Designing a minibinder for the small subunit of bacterial 3-isopropylmalate dehydratase

Target sequence: MTVIGGRVWLFGDDLNTDVIHPPAFYSLDPDKVRRGLFHGYDPDIQPNIRPGDVVVAGRNFGCGSSRETSIRAIKLNGIGAVIAVDFARIFFRNATNNGLPCLTFADADDLARLRTGQRVRVHPEEATLRTEEDETIPLTPPGEFVRRIWAAGGLLELLPRANAPRP

Starting binder: SPPDSSDSEEERRVRREEMRQTERQLRLVEEWIKELEENGDPDDADLLRYLKEYKQDLENLREELRRLNNQ

The predicted pose of the binder on its target:
């Protein structure tokens, strides 16, 4: 899996999918979907996101609807990973199946060590986040098949590999 | 477009595409589950559980989309 490097965008608890991506931005046009990211929170965030940036959040990230447009918007903006205290179960599964790494802090108190604009590197395979101040923050290691799905870029990309005969 | 009083044509097109994708993913997941169960390899137990949970999530999404289409 690729190391993700970029700036942190810090959010709080209970960021629901309508705040992450409001229904007004649902579209078959990917440019409209992309522009809607975080529009329900602060519309000035999306224009400043750069590829490789990392979302950092508190509890229950992605609560609300099970629809996938918020994940699509996150990916279209080049967000490389989401790090949170925890995720709504359905959001985590949909993100994983679409190849978006979603990791949790091994110690929830480590959320307080991060701030918006801070440069970090996320190593999903090692389950670590390294700050530009050379601090290492441990993340919860993902399960093996979750890692396989992330490395493949999504569940559908894994289908032939999951069904291949084992040596 | 505001979602509470009228759906735009674009919102309806998005929901139709979501429904088609959900149904396609259900079919693929069901095929995977069937193959893994027929193989019976104990090393696949965690993957099989993951896929069954995902199937349930897709079924719940399909019901949500059906409700939205009936409003």
């Amino acid at each position: 899996m690729t190391v993700i490097g970029g700036r942190v965008w810090l959010f709080g608890d209970d960021l629901n999918t309508d705040v992450i991506h409001p229904p007004a931005f649902y579209s078959l046009d990917p440019d409209k979907v992309r522009r809607g990211l975080f529009h329900g929170y602060d519309p000035d965030i999306q224009p400043n996101i750069r590829p490789g940036d990392v979302v950092v959040a508190g509890r229950n990230f992605g609560c609300g609807s099970s629809r996938e447009t918020s994940i699509r918007a996150i990916k279209l903006n080049g967000i490389g990973a989401v790090i949170a205290v925890d995720f709504a179960r359905i959001f985590f599964r949909n993100a994983t199946n679409n190849g978006l790494p979603c990791l949790t802090f091994a110690d929830a108190d480590d959320l307080a060590r991060l701030r918006t604009g801070q440069r970090v590197r996320v190593h999903p395979e090692e389950a670590t986040l390294r700050t530009e101040e050379d601090e290492t923050i441990p993340l919860t290691p993902p399960g093996e098949f979750v890692r396989r799905i992330w490395a493949a870029g999504g569940l559908l990309e894994l289908l032939p590999r999951a069904n291949a005969p084992r040596p | 477009s505001p979602p509470d009083s009228s759906d735009s044509e674009e919102e309806r097109r998005v929901r139709r595409e979501e429904m088609r994708q959900t149904e396609r993913q259900l079919r693929l997941v069901e095929e995977w589950i069937k193959e893994l169960e027929e193989n019976g390899d104990p090393d696949d137990a965690d993957l099989l559980r993951y896929l069954k949970e995902y199937k349930q999530d897709l079924e719940n999404l399909r019901e949500e989309l059906r409700r939205l289409n009936n409003q």

All structures and binding changes here are computed predictions, not experimental observations.

Problem: What does Arg24Tyr + Leu47Phe + Tyr50Trp do to the starting binder?

Solution: It is predicted to improve binding and becomes the parent. On the binder's second helix, Trp50 keeps tyrosine's contacts with target Arg93, Asn97, Phe145 and Ile149, including the Asn97 hydrogen bond, and adds Phe92, Thr96 and Val146. Its larger ring plausibly fills this site better, though no swap is isolated. Phe47 grazes the target, and position 24 stays clear.

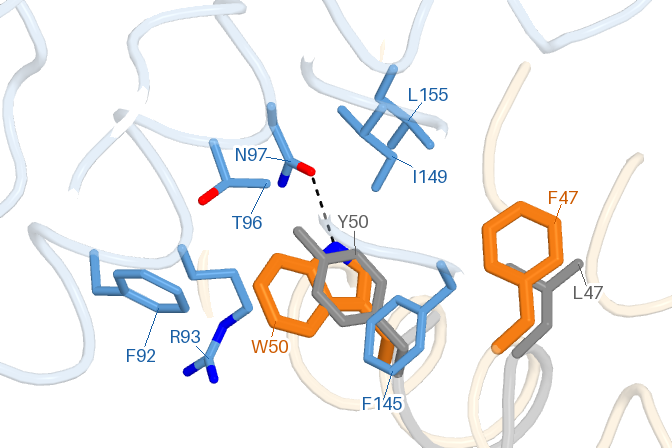
Tyr50Trp and Leu47Phe by target Arg93, Asn97, Phe145 and Leu155, with old side chains gray, new ones orange and target residues blue. Each close-up shows one of several predicted models, with close polar atoms joined by dashes; a bond that most other predictions lack is treated as absent in the text.

Problem: How does Ser1Gln + Asp46Leu compare with this parent?

Solution: The score is essentially unchanged, and the parent stays. Neither position holds a steady contact before or after.

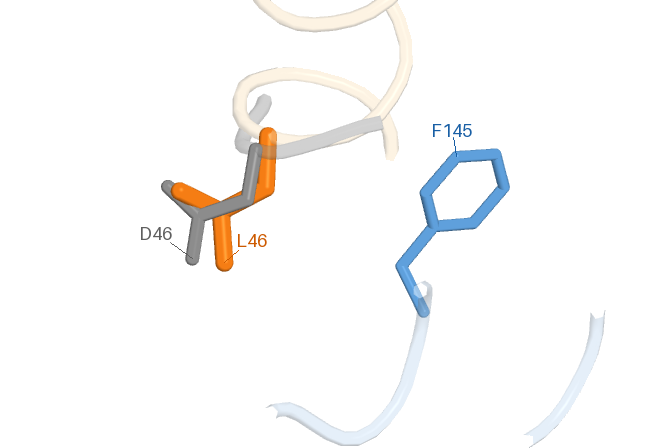
Asp46Leu near target Phe145.

Problem: What follows from Glu10Tyr + Trp50Phe?

Solution: The candidate is far less likely to bind, by the model, and cannot be placed confidently. Tyrosine cannot reproduce Glu10's salt bridge to target Lys32, and phenylalanine is smaller than Trp50, with no hydrogen-bonding group. Either could matter.

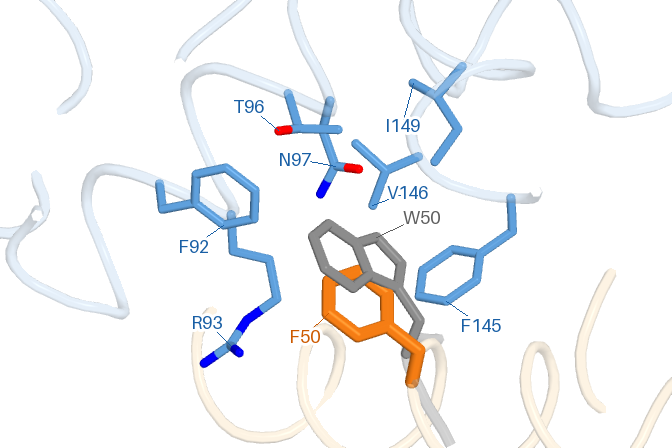
Trp50Phe laid onto the parent's pose, by target Phe92, Asn97 and Phe145.

Problem: What about Glu17Val + Glu53Gly?

Solution: Predicted binding holds level, so the parent remains. Val17 rests on target Leu28 as glutamate did. Gly53 gives up a salt bridge to target Arg93, which appears dispensable here.

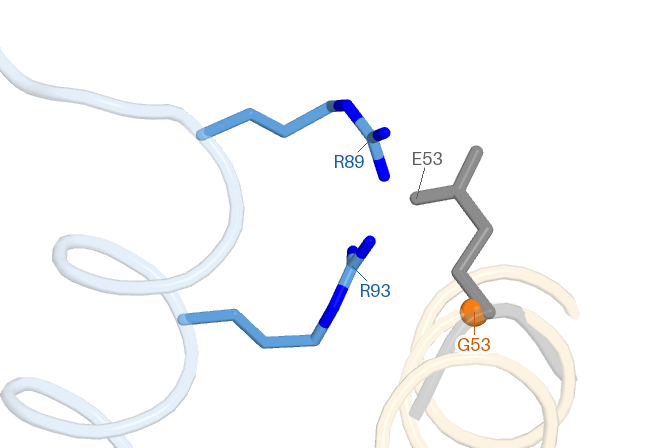
Glu53Gly beside target Arg89 and Arg93.

Problem: Where does Glu17Ile + Phe47Leu lead?

Solution: The model sees little difference, and neither swap is kept. Ile17 maintains contact with target Leu28. Leu47 lies against target Phe145 and Leu159, where phenylalanine only brushed Leu155, without any net benefit.

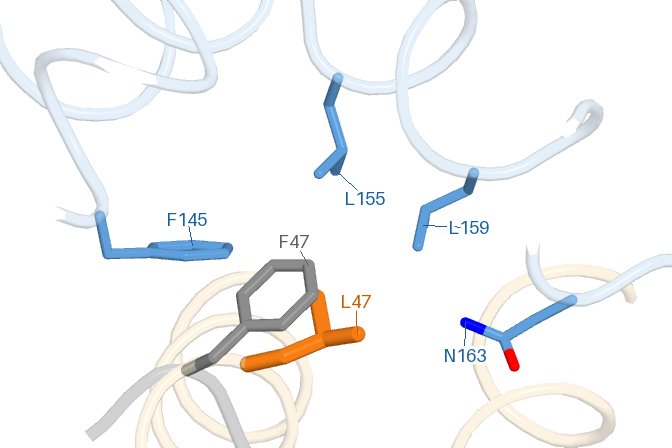
Phe47Leu among target Phe145, Leu155 and Leu159.

Problem: How does Gln25Ala + Glu53Asp fare?

Solution: It is superior by the score and becomes the parent. Ala25 withdraws from target Leu156, which the binder's Tyr24 and Leu28 now touch, perhaps a better match for a greasy side chain than polar glutamine. The shorter Asp53 still lies against target Arg93, though without the salt bridge in this model. The credit cannot be divided.

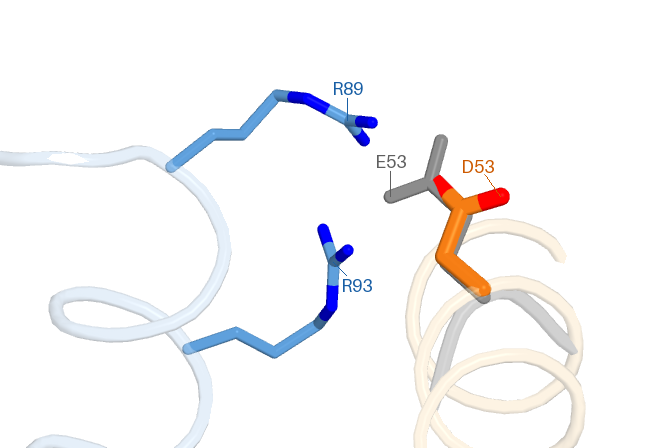
Glu53Asp near target Arg89 and Arg93.

Problem: What happens with Tyr54Asn + Glu64Tyr?

Solution: The pair is predicted to impair binding greatly. Tyr54 lay against target Arg93, Asn97 and Leu155, while the short asparagine only skims the last two. Position 64 is marginal with either residue, so lost packing at 54 is the likelier cause.

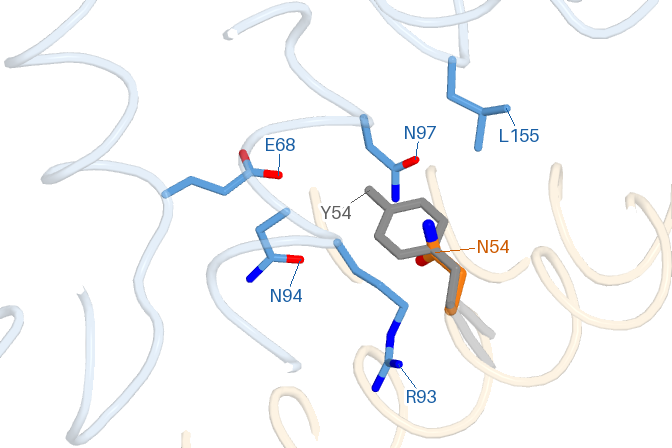
Tyr54Asn by target Arg93, Asn97 and Leu155.

Problem: And Phe47Gln + Leu68Gln?

Solution: The candidate scores about even, leaving the parent in place. Gln47 keeps target Phe145 but loses Leu155, suggesting that a ring is optional here. Position 68 only grazes target Arg67 either way.

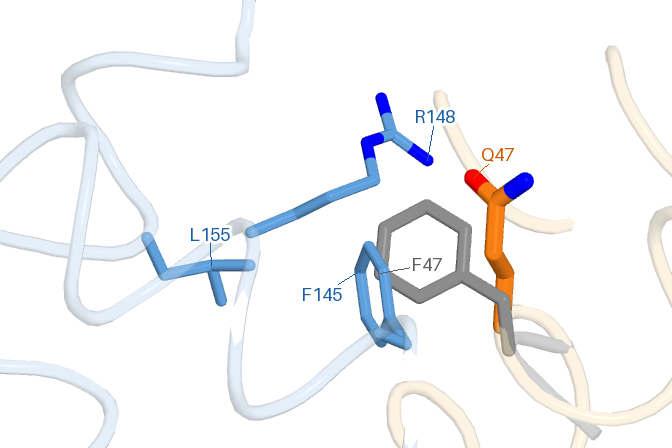
Phe47Gln near target Phe145 and Leu155.

Problem: What is the effect of Trp32Arg + Trp50Leu?

Solution: By the model, binding becomes much less likely, and no reliable pose emerges. Trp32 had touched target Leu158 and Leu159. Leucine at 50 offers neither tryptophan's breadth nor its hydrogen bond. Both candidates lacking Trp50 lose their pose, which implicates that residue, although each carries another swap.

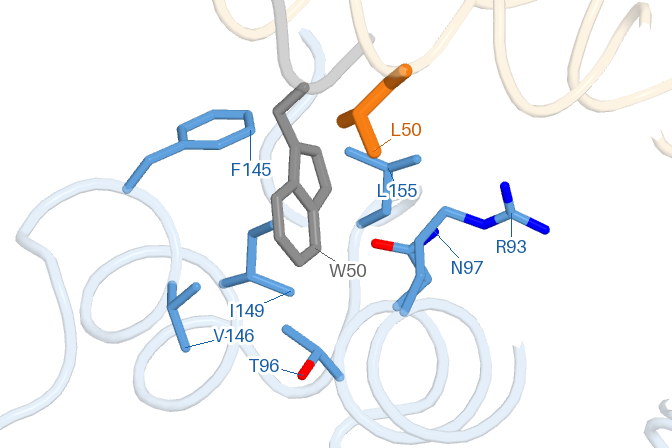
Trp50Leu by target Arg93, Asn97, Phe145 and Ile149.

Problem: How does the model judge Glu17Lys + Arg20Gln + Asp57Ala?

Solution: It is far inferior by the score. Lys17 and Gln20 preserve contacts with target Leu28 and Pro167, but Ala57 loses both aspartate's packing on target Ile90 and its salt bridge to Arg93. That loss may be responsible, though binder Glu10 also loses its bridge to target Lys32.

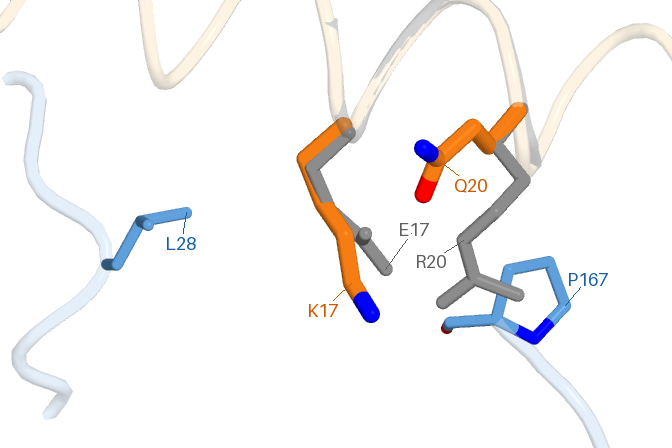
Glu17Lys and Arg20Gln by target Leu28 and Pro167.

Problem: What comes of Glu11His + Leu28Val, both on the first helix?

Solution: These swaps are predicted to improve binding and pass into the parent. Glu11 had no steady partner, whereas histidine's ring lies against target Pro23 and Tyr26 and hydrogen-bonds to the Pro23 backbone. Val28 keeps target Leu156 and trades Leu159 for Ala162. The added foothold at 11 is a plausible explanation, though it is not isolated.

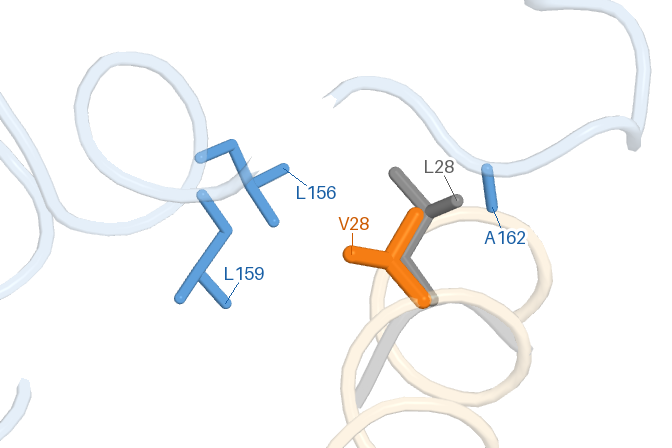
Leu28Val among target Leu156, Leu159 and Ala162.

Problem: What does Glu18Tyr + Glu31Trp + Asp57Leu bring?

Solution: Predicted binding falls sharply. Tyr18 reaches target Thr69, Trp31 reaches Pro165, and Leu57 keeps Ile90. However, the salt bridges from Glu18 to target Arg67 and from Asp57 to target Arg93 both vanish, and nonpolar contact seems a poor replacement.

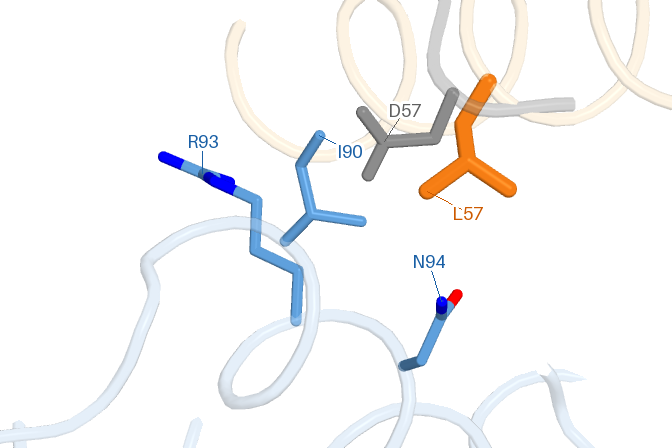
Asp57Leu beside target Ile90 and Arg93.

Problem: How does Trp32Glu + Leu61Met turn out?

Solution: It ties with the parent by the score and is not adopted. Glu32 retains target Leu159 but loses Pro160, while Met61 adds target Ser66 to Arg67. Trp32 thus looks replaceable, strengthening the suspicion that Trp50Leu drove the earlier collapse.

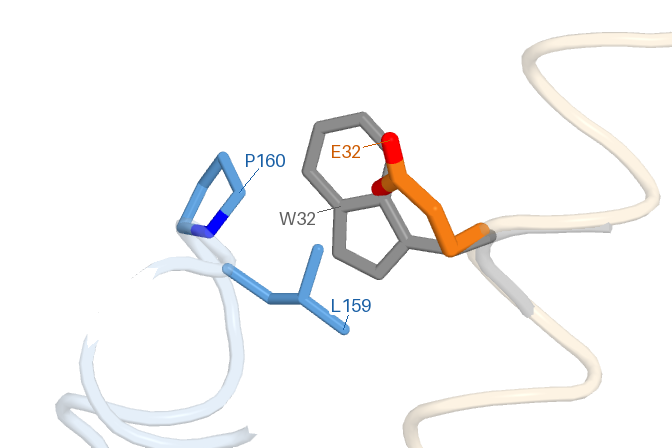
Trp32Glu by target Leu159 and Pro160.

Problem: What should we expect from Ser1Phe + Asp46Leu + Tyr54Arg?

Solution: The prediction hardly moves, and the parent stands. Phe1 and Leu46 make no steady contact. Arg54 is long enough to preserve tyrosine's packing on target Asn97 and Leu155, and adds a salt bridge to Glu68 and a hydrogen bond to Asn94. Binder Asp53, which bridges to target Arg93 in the current parent, loses that link, perhaps cancelling the gain.

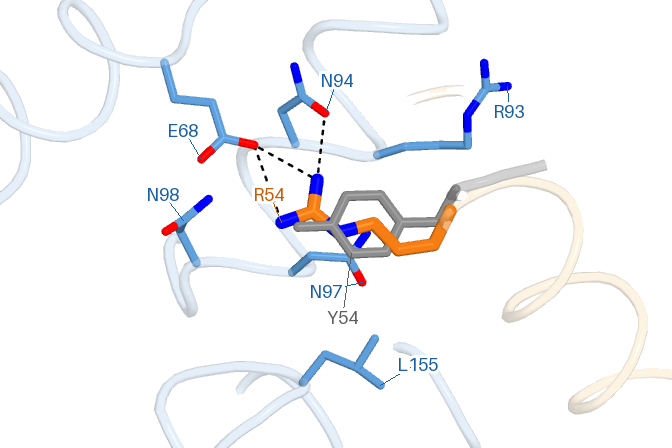
Tyr54Arg among target Glu68, Asn94, Asn97 and Leu155.

Problem: Where does Phe47Trp + Leu65Asp land?

Solution: It lands far below the parent by the score. Trp47 keeps target Phe145 and Leu155 and exchanges Leu159 for Ile149 and Leu158. Asp65 forms a salt bridge with target Arg67, which leucine only brushed. These seemingly favorable contacts do not explain the drop.

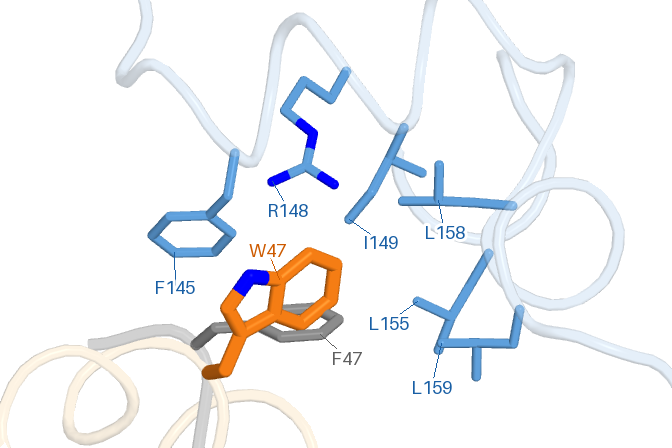
Phe47Trp among target Phe145, Ile149, Leu155 and Leu158.

Problem: What results from His11Glu + Tyr54Leu?

Solution: The model makes this candidate much less likely to bind. Glu11 forfeits histidine's hold on target Pro23 and Tyr26. Leu54 touches target Arg93 and Asn97 but misses Leu155, as binder Phe47 and Leu51 now do too. Both losses may contribute.

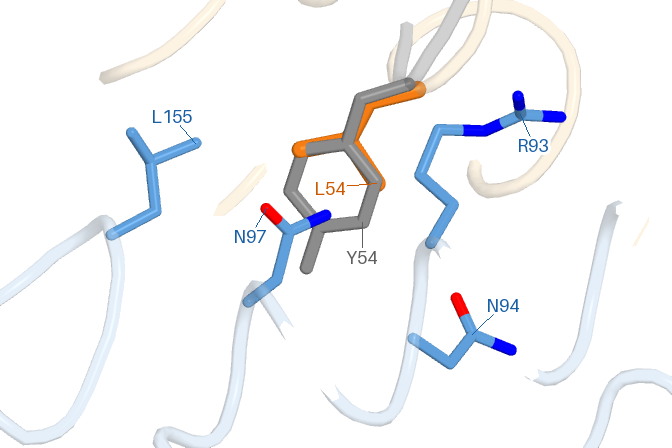
Tyr54Leu near target Arg93, Asn97 and Leu155.

Problem: What does His11Tyr + Glu31Met + Asp53Trp change?

Solution: It is predicted to impair binding severely. Tyr11 keeps target Tyr26 but loses Pro23 and the backbone hydrogen bond. Met31 settles against target Ala162, and Trp53 touches Arg93 without a salt bridge. Since glycine was tolerated at 53, tryptophan's bulk or the loss of His11 is more suspect than the missing charge.

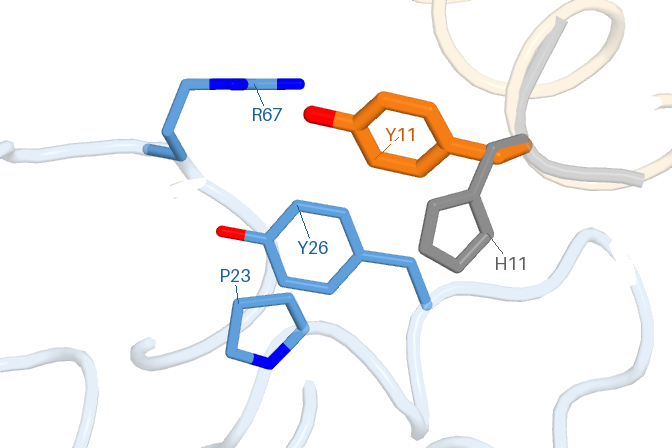
His11Tyr by target Pro23 and Tyr26.

The best design carries Glu11His + Arg24Tyr + Gln25Ala + Leu28Val + Leu47Phe + Tyr50Trp + Glu53Asp. It has a confidently modelled interface and is predicted to bind far better than the start.

Final binder: SPPDSSDSEEHRRVRREEMRQTEYALRVVEEWIKELEENGDPDDADFLRWLKDYKQDLENLREELRRLNNQ

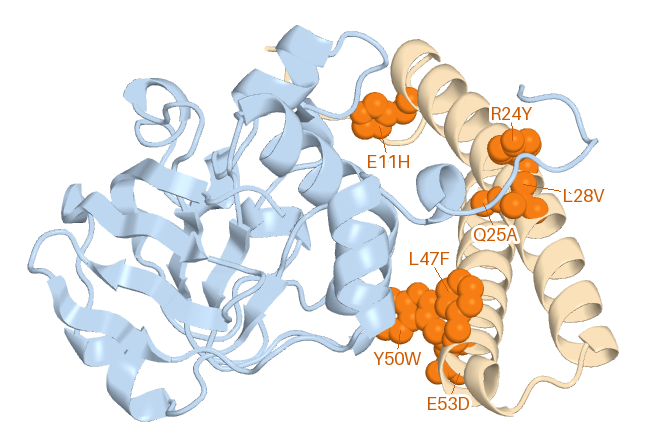
The final complex, with the target pale blue, the binder pale orange and the changed side chains as orange spheres.

What, then, does this target want? With the caution that swaps always came in groups, the predictions favor tryptophan at binder position 50, spanning the site from target Phe92 to Phe145 and hydrogen-bonding to Asn97. They favor a long side chain at 54, tyrosine or arginine, that reaches both target Asn97 and Leu155, and histidine at 11 against target Pro23 and Tyr26. Acids at binder positions 10, 18 and 57 suit target Lys32, Arg67 and Arg93, while Tyr24 and Val28 give target Leu156 nonpolar cover.

Binder positions 1, 17, 32, 46 and 47 tolerate some variety. The predictions argue against shrinking Trp50, shortening residue 54, replacing His11 or neutralizing Asp57. They also discourage adding bulk merely to gain contact, since every candidate with a new tryptophan at 31, 47 or 53 scores far below its parent.